Researcher: The target is a helix-turn-helix transcriptional regulator from Psychrobacter, possibly one domain of it: MSNSSSIQSVHLKRIEHYVYLHLENPALTPAMVAAACHISVRYLHKLFAELPYSFSEWVKELRLKQANHILKTKSYVTIDEVAHRVGYGDQGYFSRIYKQHFGYTPRDTPSTSTSTSTSTSTR

The starting binder is a nanobody: QVQLVESGGGLVQAGGSLRLSCAASGATFRDLVMTWFRQAPGKEREFVAAVSGSGRRATYLPSVKGRFTISRDNAKNTVYLQMSSLKPEDTAVYYCGGADISSLGFREKADYWGQGTQVTVSS

Structure prediction before any mutation:
């Protein structure tokens, strides 16, 4: 009854879960995830060949999304703390890729509680 | 909360072209993998194409690869499906979907769905 697409779905769910729990680890690699999910690295890359991103591109986007969420909702976190919480050891690199992705720096991230069009007027 | 509205469907002759659009409203468009699905009469809904949050990479149903192109404009919160060399077999209701980037199961389901737009290809 079960087929290869069911098996692929199980592995994709395990990959999602493992990466979510280990996103803070800067050493998160395809080899580490494949070992934890009981699959080969070759099979992990095969799964990602059907997706619109590589493993590394996917992890990068997840980290940036999570950093953006933290910066929008928390008042008392430093940029360095956010970078480390999402798996980056170099704040400079983190800030650069964050700005490339969102169009604003981590420091300039709009707050969810105070974001209105009228609040953009600063002199 | 994200709302998706498709447009651009219609009647077209075999061999013709059509461009579907899907406008998204709500926060976090960049955090979504955007997809197109289709459902022909009497058939199960099937995956057609997906594009990453950044728009840099895409994946396709094999039968449409080379004929269809998915793209997105993150400034306009819009995803497109350019369809060329259309065949009667492409006749279906086309649905825009959006899935959070954290989910790798976007080929099977979406978190957000449009209402669909009819594409009819006459022979």
């Amino acid at each position: 009854m079960s087929n290869s697409s069911s098996i692929q779905s199980v592995h994709l769910k395990r990959i999602e879960h493992y990466v979510y729990l280990h996103l803070e680890n800067p050493a998160l690699t395809p080899a580490m995830v494949a070992a934890a999910c009981h699959i080969s690295v070759r099979y992990l890359h095969k799964l990602f060949a059907e997706l619109p991103y590589s493993f590394s591109e996917w992890v990068k986007e997840l980290r940036l999304k999570q950093a953006n969420h933290i910066l929008k909702t928390k008042s008392y976190v430093t940029i360095d703390e956010v970078a480390h919480r999402v798996g980056y050891g170099d704040q400079g690199y983190f800030s650069r890729i964050y700005k490339q992705h969102f169009g604003y720096t981590p420091r300039d991230t709009p707050s969810t509680s105070t974001s209105t069009s009228t609040s953009t007027s600063t002199r | 909360q994200v709302q998706l509205v498709e447009s651009g469907g219609g009647l077209v002759q075999a061999g013709g072209s059509l461009r579907l659009s899907c406008a998204a409203s709500g926060a976090t468009f960049r955090d979504l993998v955007m997809t197109w699905f289709r459902q022909a009469p009497g058939k199960e809904r099937e995956f057609v194409a997906a594009v990453s949050g950044s728009g840099r990479r895409a994946t396709y149903l094999p039968s449409v690869k080379g004929r269809f192109t998915i793209s997105r404009d993150n400034a306009k919160n819009t995803v497109y499906l350019q369809m060329s060399s259309l065949k009667p077999e492409d006749t279906a209701v086309y649905y825009c979907g959006g899935a959070d980037i954290s989910s790798l199961g976007f080929r099977e389901k979406a978190d957000y769905w449009g209402q669909g737009t009819q594409v009819t290809v006459s022979s």

How does it sit?

Modeller: Every structure and outcome here is a prediction, with no affinity measurement behind it. Numbering is sequential along each chain, with no antibody scheme.

From CDR3, L104 nestles among target L12, I15, E16, F48, Y53 and W58, while D100 forms a salt bridge with target K65. CDR2 covers the target loop at P52 and Y53, with binder R57 pairing with target E57. In CDR1, R30 reaches target H101 and D31 lies against target K65. Each variant builds on the current lead, initially this design, and only improvements carry forward.

Researcher: True or false: S54R+R57Y, in CDR2, strengthens binding.

Modeller: False; predicted binding gets much weaker. Binder R54 gains a hydrogen bond to target H101, but Y57 gives up the salt bridge to target E57 and the contact with Y53. Those losses may outweigh the gain.

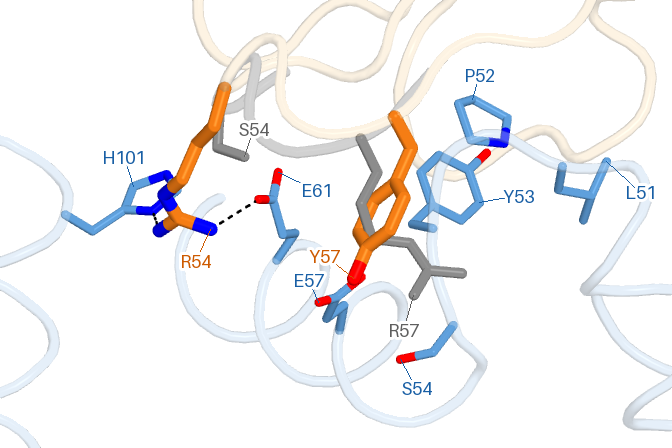
S54R+R57Y near target P52, E57 and H101, with old side chains gray, new ones orange and target residues blue. Throughout, dashed lines are the polar contacts of just the one model drawn; the description keeps to bonds found in a majority of the models.

Researcher: Does D100E+S103G, in CDR3, weaken or strengthen the association?

Modeller: It is predicted to weaken it greatly, leaving no reliable placement. Glutamate keeps the charge facing target K65 but lengthens its reach, and glycine may loosen the loop. Either could be responsible.

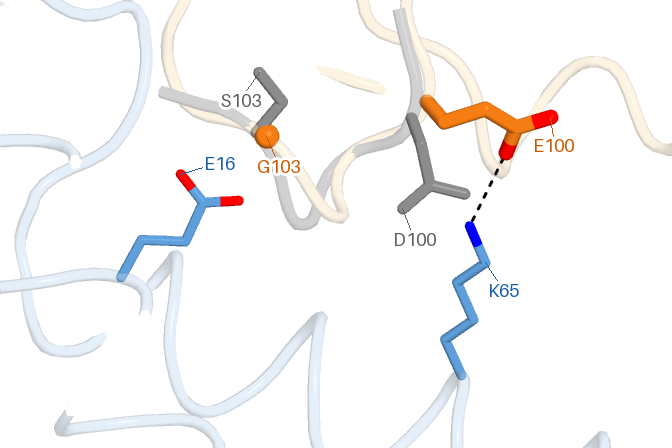
D100E+S103G with target E16 and K65.

Researcher: Would D31Q+L104R lose grip on the target?

Modeller: Yes, its modelled grip loosens sharply, and no dependable binding position emerges. Arginine would bring charge into the largely hydrophobic pocket by target L12 and W58, a plausible cause, though glutamine also changes the contact with target K65.

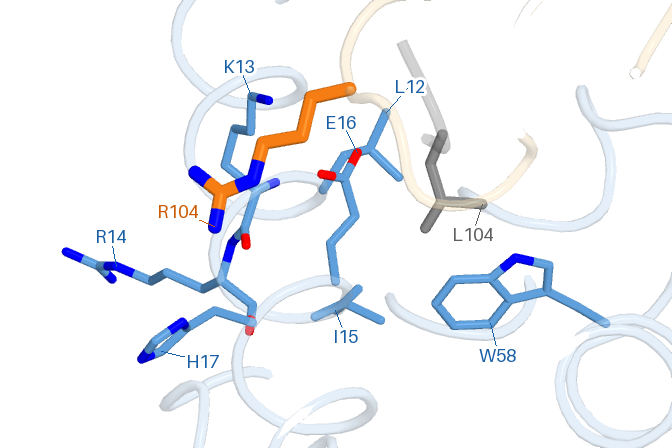
L104R laid onto the earlier design's pose, near target L12, E16 and W58.

Researcher: After R30Y+D31S+S54D, does the binder bind more or less avidly?

Modeller: Less avidly, the prediction suggests. Binder Y30 leans on target F102, losing arginine's hydrogen bond to the H101 backbone, while S31 still touches target K65. Binder D54 puts negative charge near target E61, probably a repulsion.

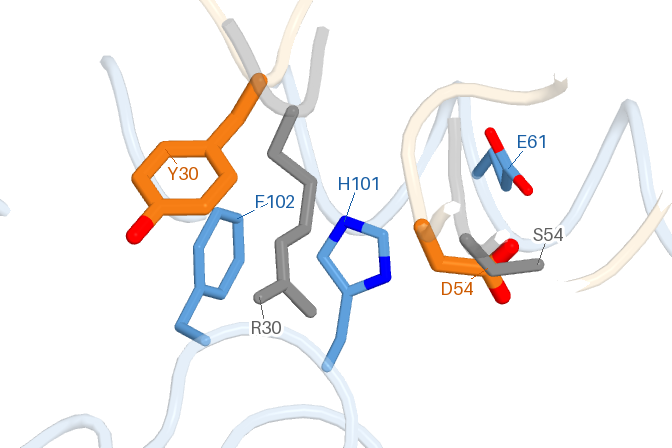
R30Y+S54D with target E61, H101 and F102.

Researcher: True or false: S52G+I101V strengthens binding.

Modeller: True, predicted binding improves, and this becomes the current lead. Binder G52, in CDR2, only grazes target P52, where serine pressed against P52 and Y53. In CDR3, V101 keeps its contact with target Y53 and its backbone hydrogen bond to W58, and adds E61. Binder R30 also gains a salt bridge to E61. Smaller side chains may let the loops settle better.

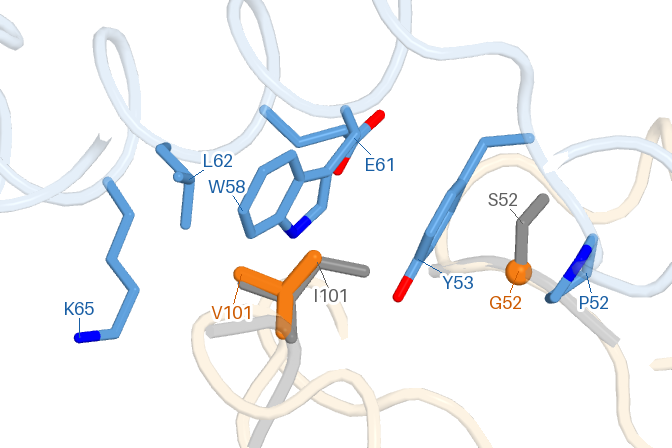
S52G+I101V with target P52, Y53, W58 and E61.

Researcher: Does R30K+L104F weaken or strengthen the association?

Modeller: It weakens it greatly in the prediction, with the binder's position left uncertain. Lysine may not bridge target E61 and H101 as arginine's broad tip does, and phenylalanine may fit leucine's pocket poorly.

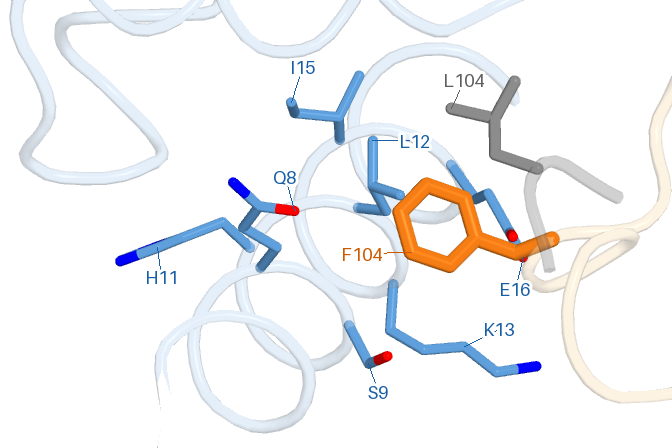
L104F laid onto the earlier design's pose, near target L12, I15 and E16.

Researcher: Would R57K+D100S lose grip?

Modeller: No, its computed grip stays about the same, so the current lead stands. Both salt bridges, to target E57 and K65, disappear. Binder K57 instead hydrogen-bonds to the target L51 backbone, and binder D31 to target H101. These may compensate, and neither bridge looks indispensable.

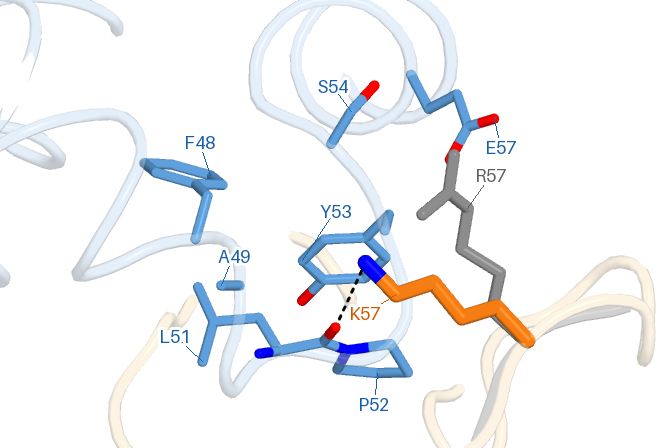
R57K with target L51, P52 and E57.

Researcher: After R57Q+L104D+F106L, is binding more or less avid?

Modeller: Far less avid, by prediction, and no trustworthy complex forms. Aspartate would sit in a greasy pocket beside the like-charged target E16. Glutamine also removes the charge facing target E57, and leucine replaces the ring against target L51 and P52.

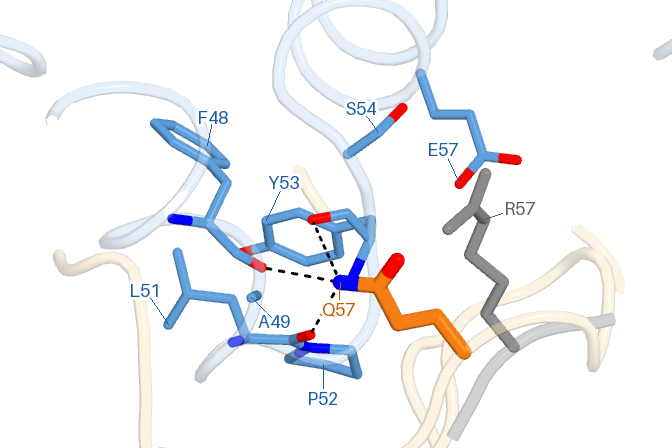
R57Q with target P52, Y53 and E57.

Researcher: True or false: L104V+R107P strengthens binding.

Modeller: False; modelled binding gets weaker. Valine stays in the pocket but loses target I15 and the backbone hydrogen bond to E16. Proline drops arginine's hydrogen bond to the target E50 backbone, and binder T59 loses its bond there too. New CDR2 contacts apparently do not make up for this.

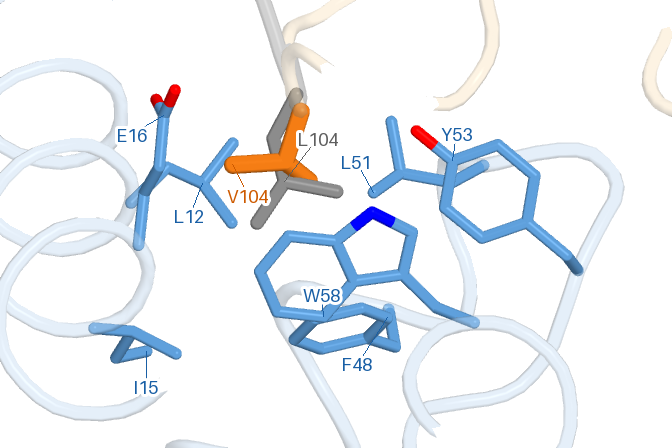
L104V with target L12, I15, E16 and W58.

Researcher: Does D100K+L104I weaken or strengthen the association?

Modeller: The prediction is a large weakening, with no clear docking position. Lysine would face target K65, positive against positive, which may matter more than simply losing aspartate. Isoleucine branches nearer the backbone than leucine and may also fit less well.

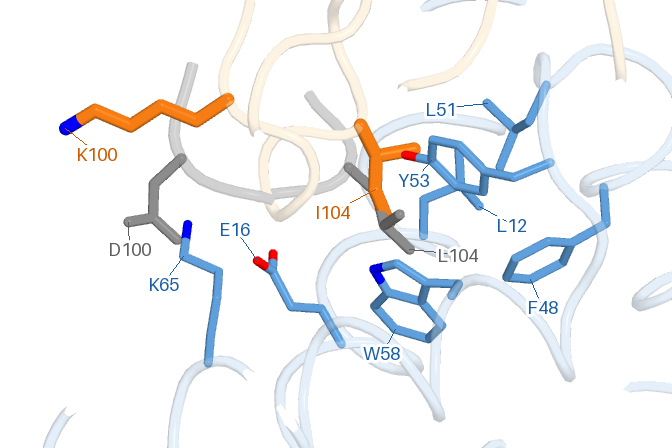
D100K+L104I with target L12, W58 and K65.

Researcher: Would D31F+V33T, in CDR1, lose grip?

Modeller: No, its predicted grip tightens, making it the current lead. Aspartate lay against target K65 alone, whereas F31 spreads across K65, N68 and F102. Binder T33 keeps valine's contact with target Y53 and adds a hydrogen bond to it, as does the backbone of binder G53. Both the broader ring and the hydroxyl plausibly help.

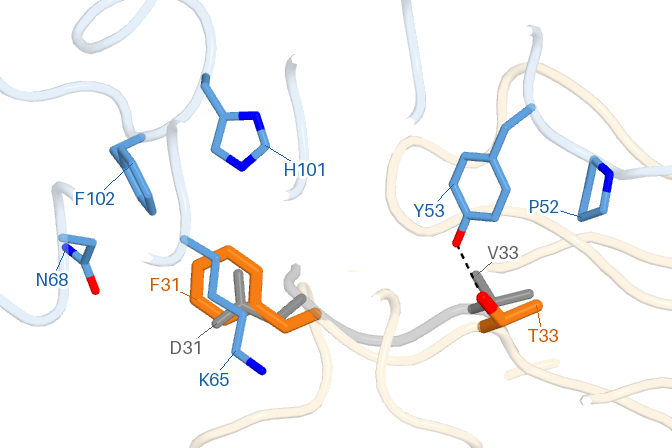
D31F+V33T with target Y53, K65, N68 and F102.

Researcher: After V51F+G52Y+G105Y, is binding more or less avid?

Modeller: Much less avid, as modelled. Binder Y52 meets target P52, Y53 and E61, Y105 reaches target K13, and F51 makes no lasting contact. But binder R30 loses both target E61 and H101, so the added bulk may displace better interactions.

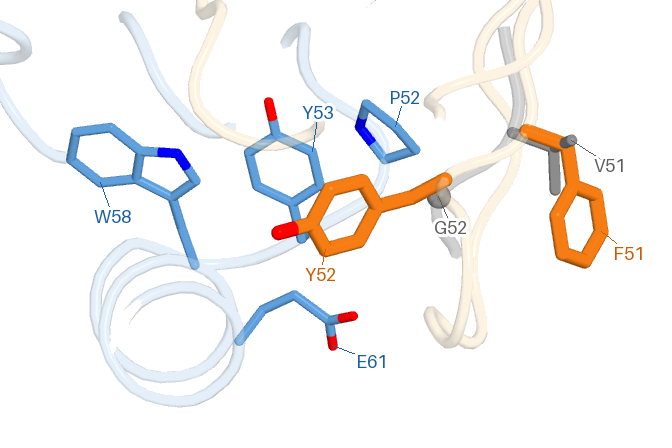
V51F+G52Y with target P52, Y53 and E61.

Researcher: True or false: V51I+L104G strengthens binding.

Modeller: False; computed binding falls steeply. Binder I51 only brushes target P52, as valine did. G104 keeps the backbone hydrogen bond to target E16 but has no side chain for L12, L51 and W58, and binder V101 loses its bond to W58. The emptied pocket is the likelier cause.

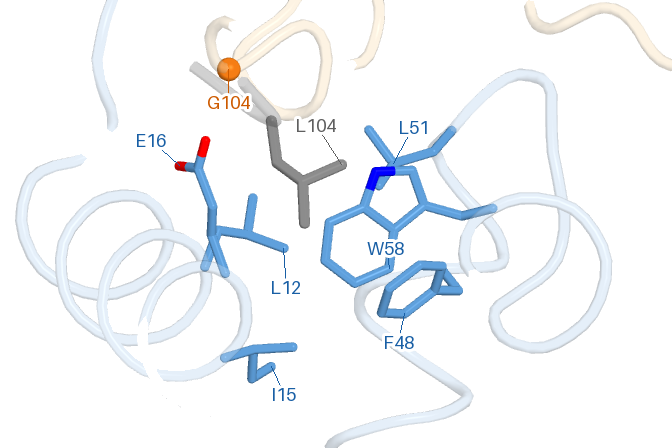
L104G with target L12, E16, L51 and W58.

Researcher: Does T28I+R56S+A99I weaken or strengthen the association?

Modeller: It is predicted to strengthen it, and becomes the current lead. Neither position 28 in CDR1 nor 99 in CDR3 holds a consistent target contact, before or after, and binder S56 skims target E57 as arginine did. Binder R57 now also rests against E57, but the contacts do not really explain the gain.

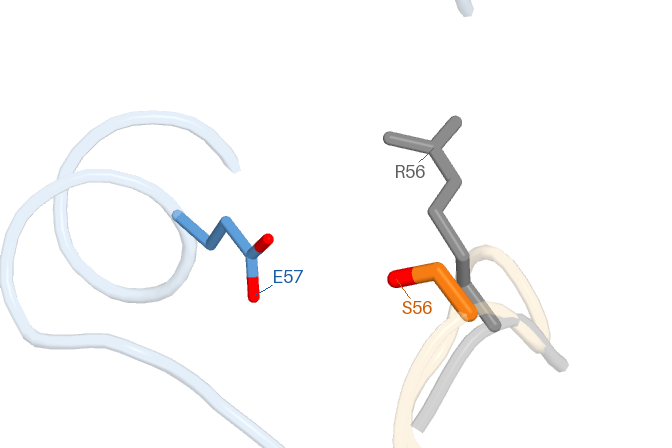
R56S with target E57.

Researcher: Would S56R+S102T lose grip?

Modeller: Yes, its expected grip loosens greatly. The restored R56 finds no stable partner. Binder T102 presses on target E61, L62 and K65 and bonds to W58 through its backbone, where serine made only light contact. Meanwhile binder R30 loses its bonds to target E61 and H101, and F31 leaves K65, suggesting that the extra methyl disturbs CDR1's seating.

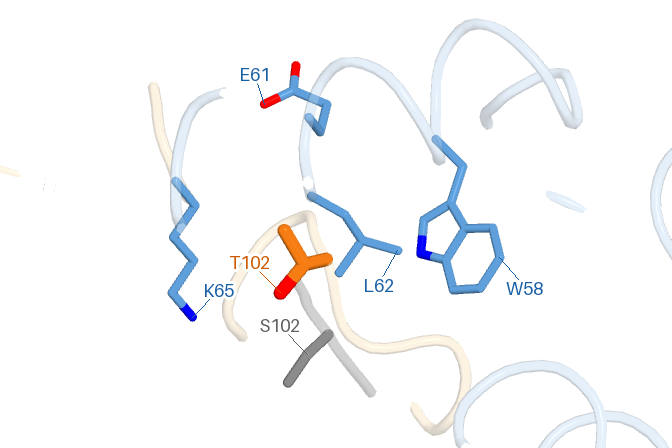
S102T with target W58, E61, L62 and K65.

Researcher: After A50Q+G52L, is binding more or less avid?

Modeller: Far less avid, according to the prediction. Both larger side chains lean on target P52, and L52 on target Y53 as well. Binder R30 again loses its bonds to target E61 and H101, and T33 no longer rests on Y53. There seems to be little spare room over this target loop.

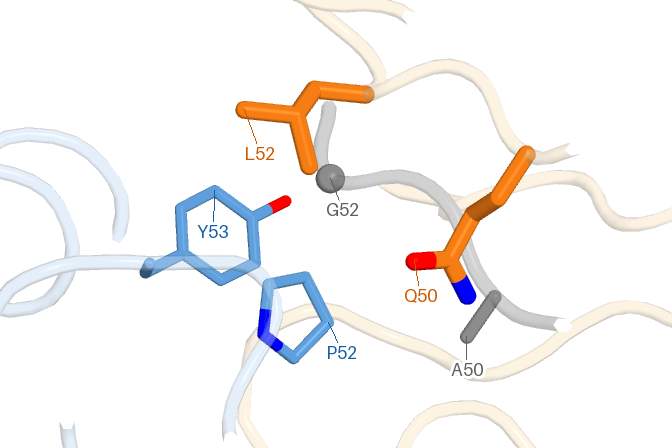
A50Q+G52L with target P52 and Y53.

Researcher: True or false: S56G+S102T+L104F strengthens binding.

Modeller: False; predicted binding is much weaker. Binder G56 stays clear of the target, and T102 touches target L62. F104 adds target F48 and Y53 but loses the backbone bond to E16. Binder T33 loses Y53, and R30 its salt bridge to target E61. Extra bulk in CDR3 may be shifting the binder.

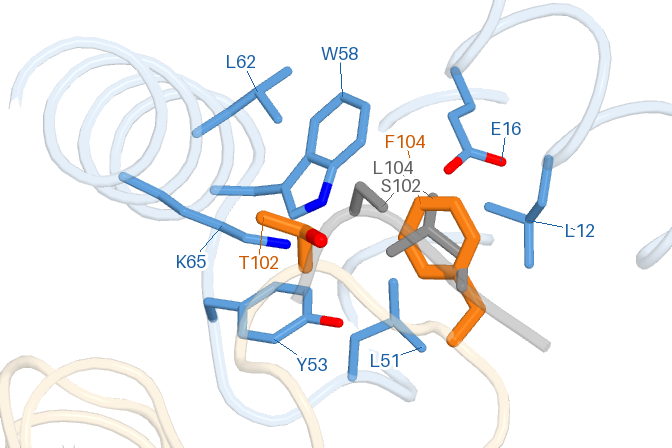
S102T+L104F with target L12, Y53, W58 and L62.

Researcher: Does F31H+T33E+A58M weaken or strengthen the association?

Modeller: It is expected to weaken it greatly, and no convincing arrangement remains. Histidine is more polar than the ring against target F102, and glutamate puts a longer, charged group where threonine bonds to target Y53. Methionine adds bulk near target P52. Their effects cannot be separated.

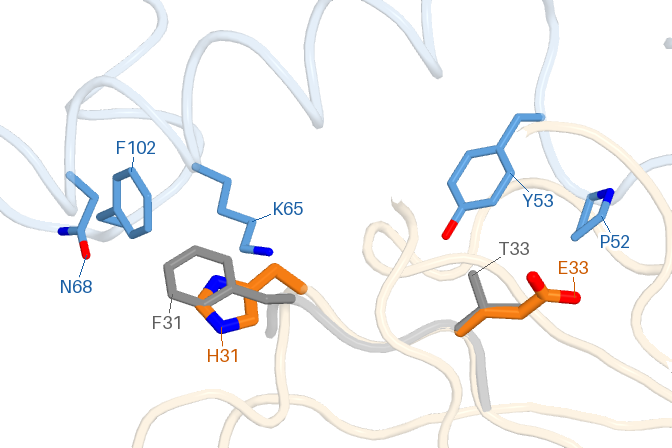
F31H+T33E laid onto the earlier design's pose, near target Y53, K65 and F102.

Researcher: Which design comes out best overall?

Modeller: The one carrying T28I+D31F+V33T+S52G+R56S+A99I+I101V, which has a confidently modelled interface and is predicted to bind far better than the start: QVQLVESGGGLVQAGGSLRLSCAASGAIFRFLTMTWFRQAPGKEREFVAAVGGSGSRATYLPSVKGRFTISRDNAKNTVYLQMSSLKPEDTAVYYCGGIDVSSLGFREKADYWGQGTQVTVSS

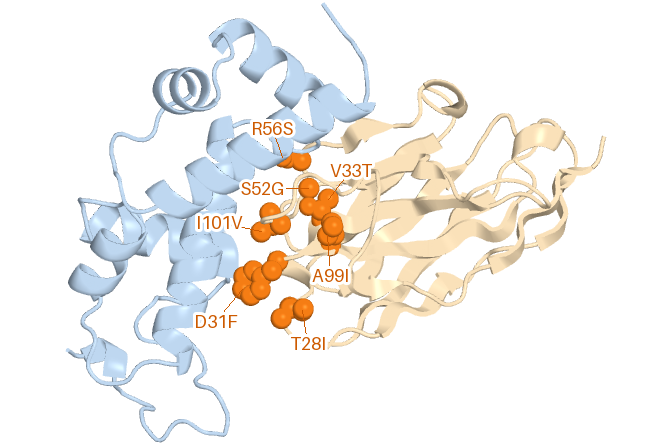
The whole final complex, with the target pale blue, the binder pale orange and side chains that differ from the start as orange spheres.

Researcher: What does this target want from a binder?

Modeller: The predictions favor leucine at binder position 104, filling the pocket of target L12, L51 and W58 while its backbone bonds to E16. Every variant replacing it fares worse, although each carries other mutations too.

In CDR1, they favor arginine at 30 bridging target E61 and H101, a hydrophobic ring at 31 across target K65, N68 and F102, and a small hydroxyl side chain at 33 for target Y53. They also favor compact residues where the loops approach the target: glycine at 52, valine at 101 and serine at 102.

Binder F106 covers target L51 and P52, while T59 and R107 hydrogen-bond to the target E50 backbone. The salt bridges from binder R57 and D100 remain, but appear replaceable.

The predictions argue against charge or a changed shape at 104, bulk over target P52 and Y53, and like charges facing target E61 or K65. New contacts seldom seem to pay when they cost R30 its partners.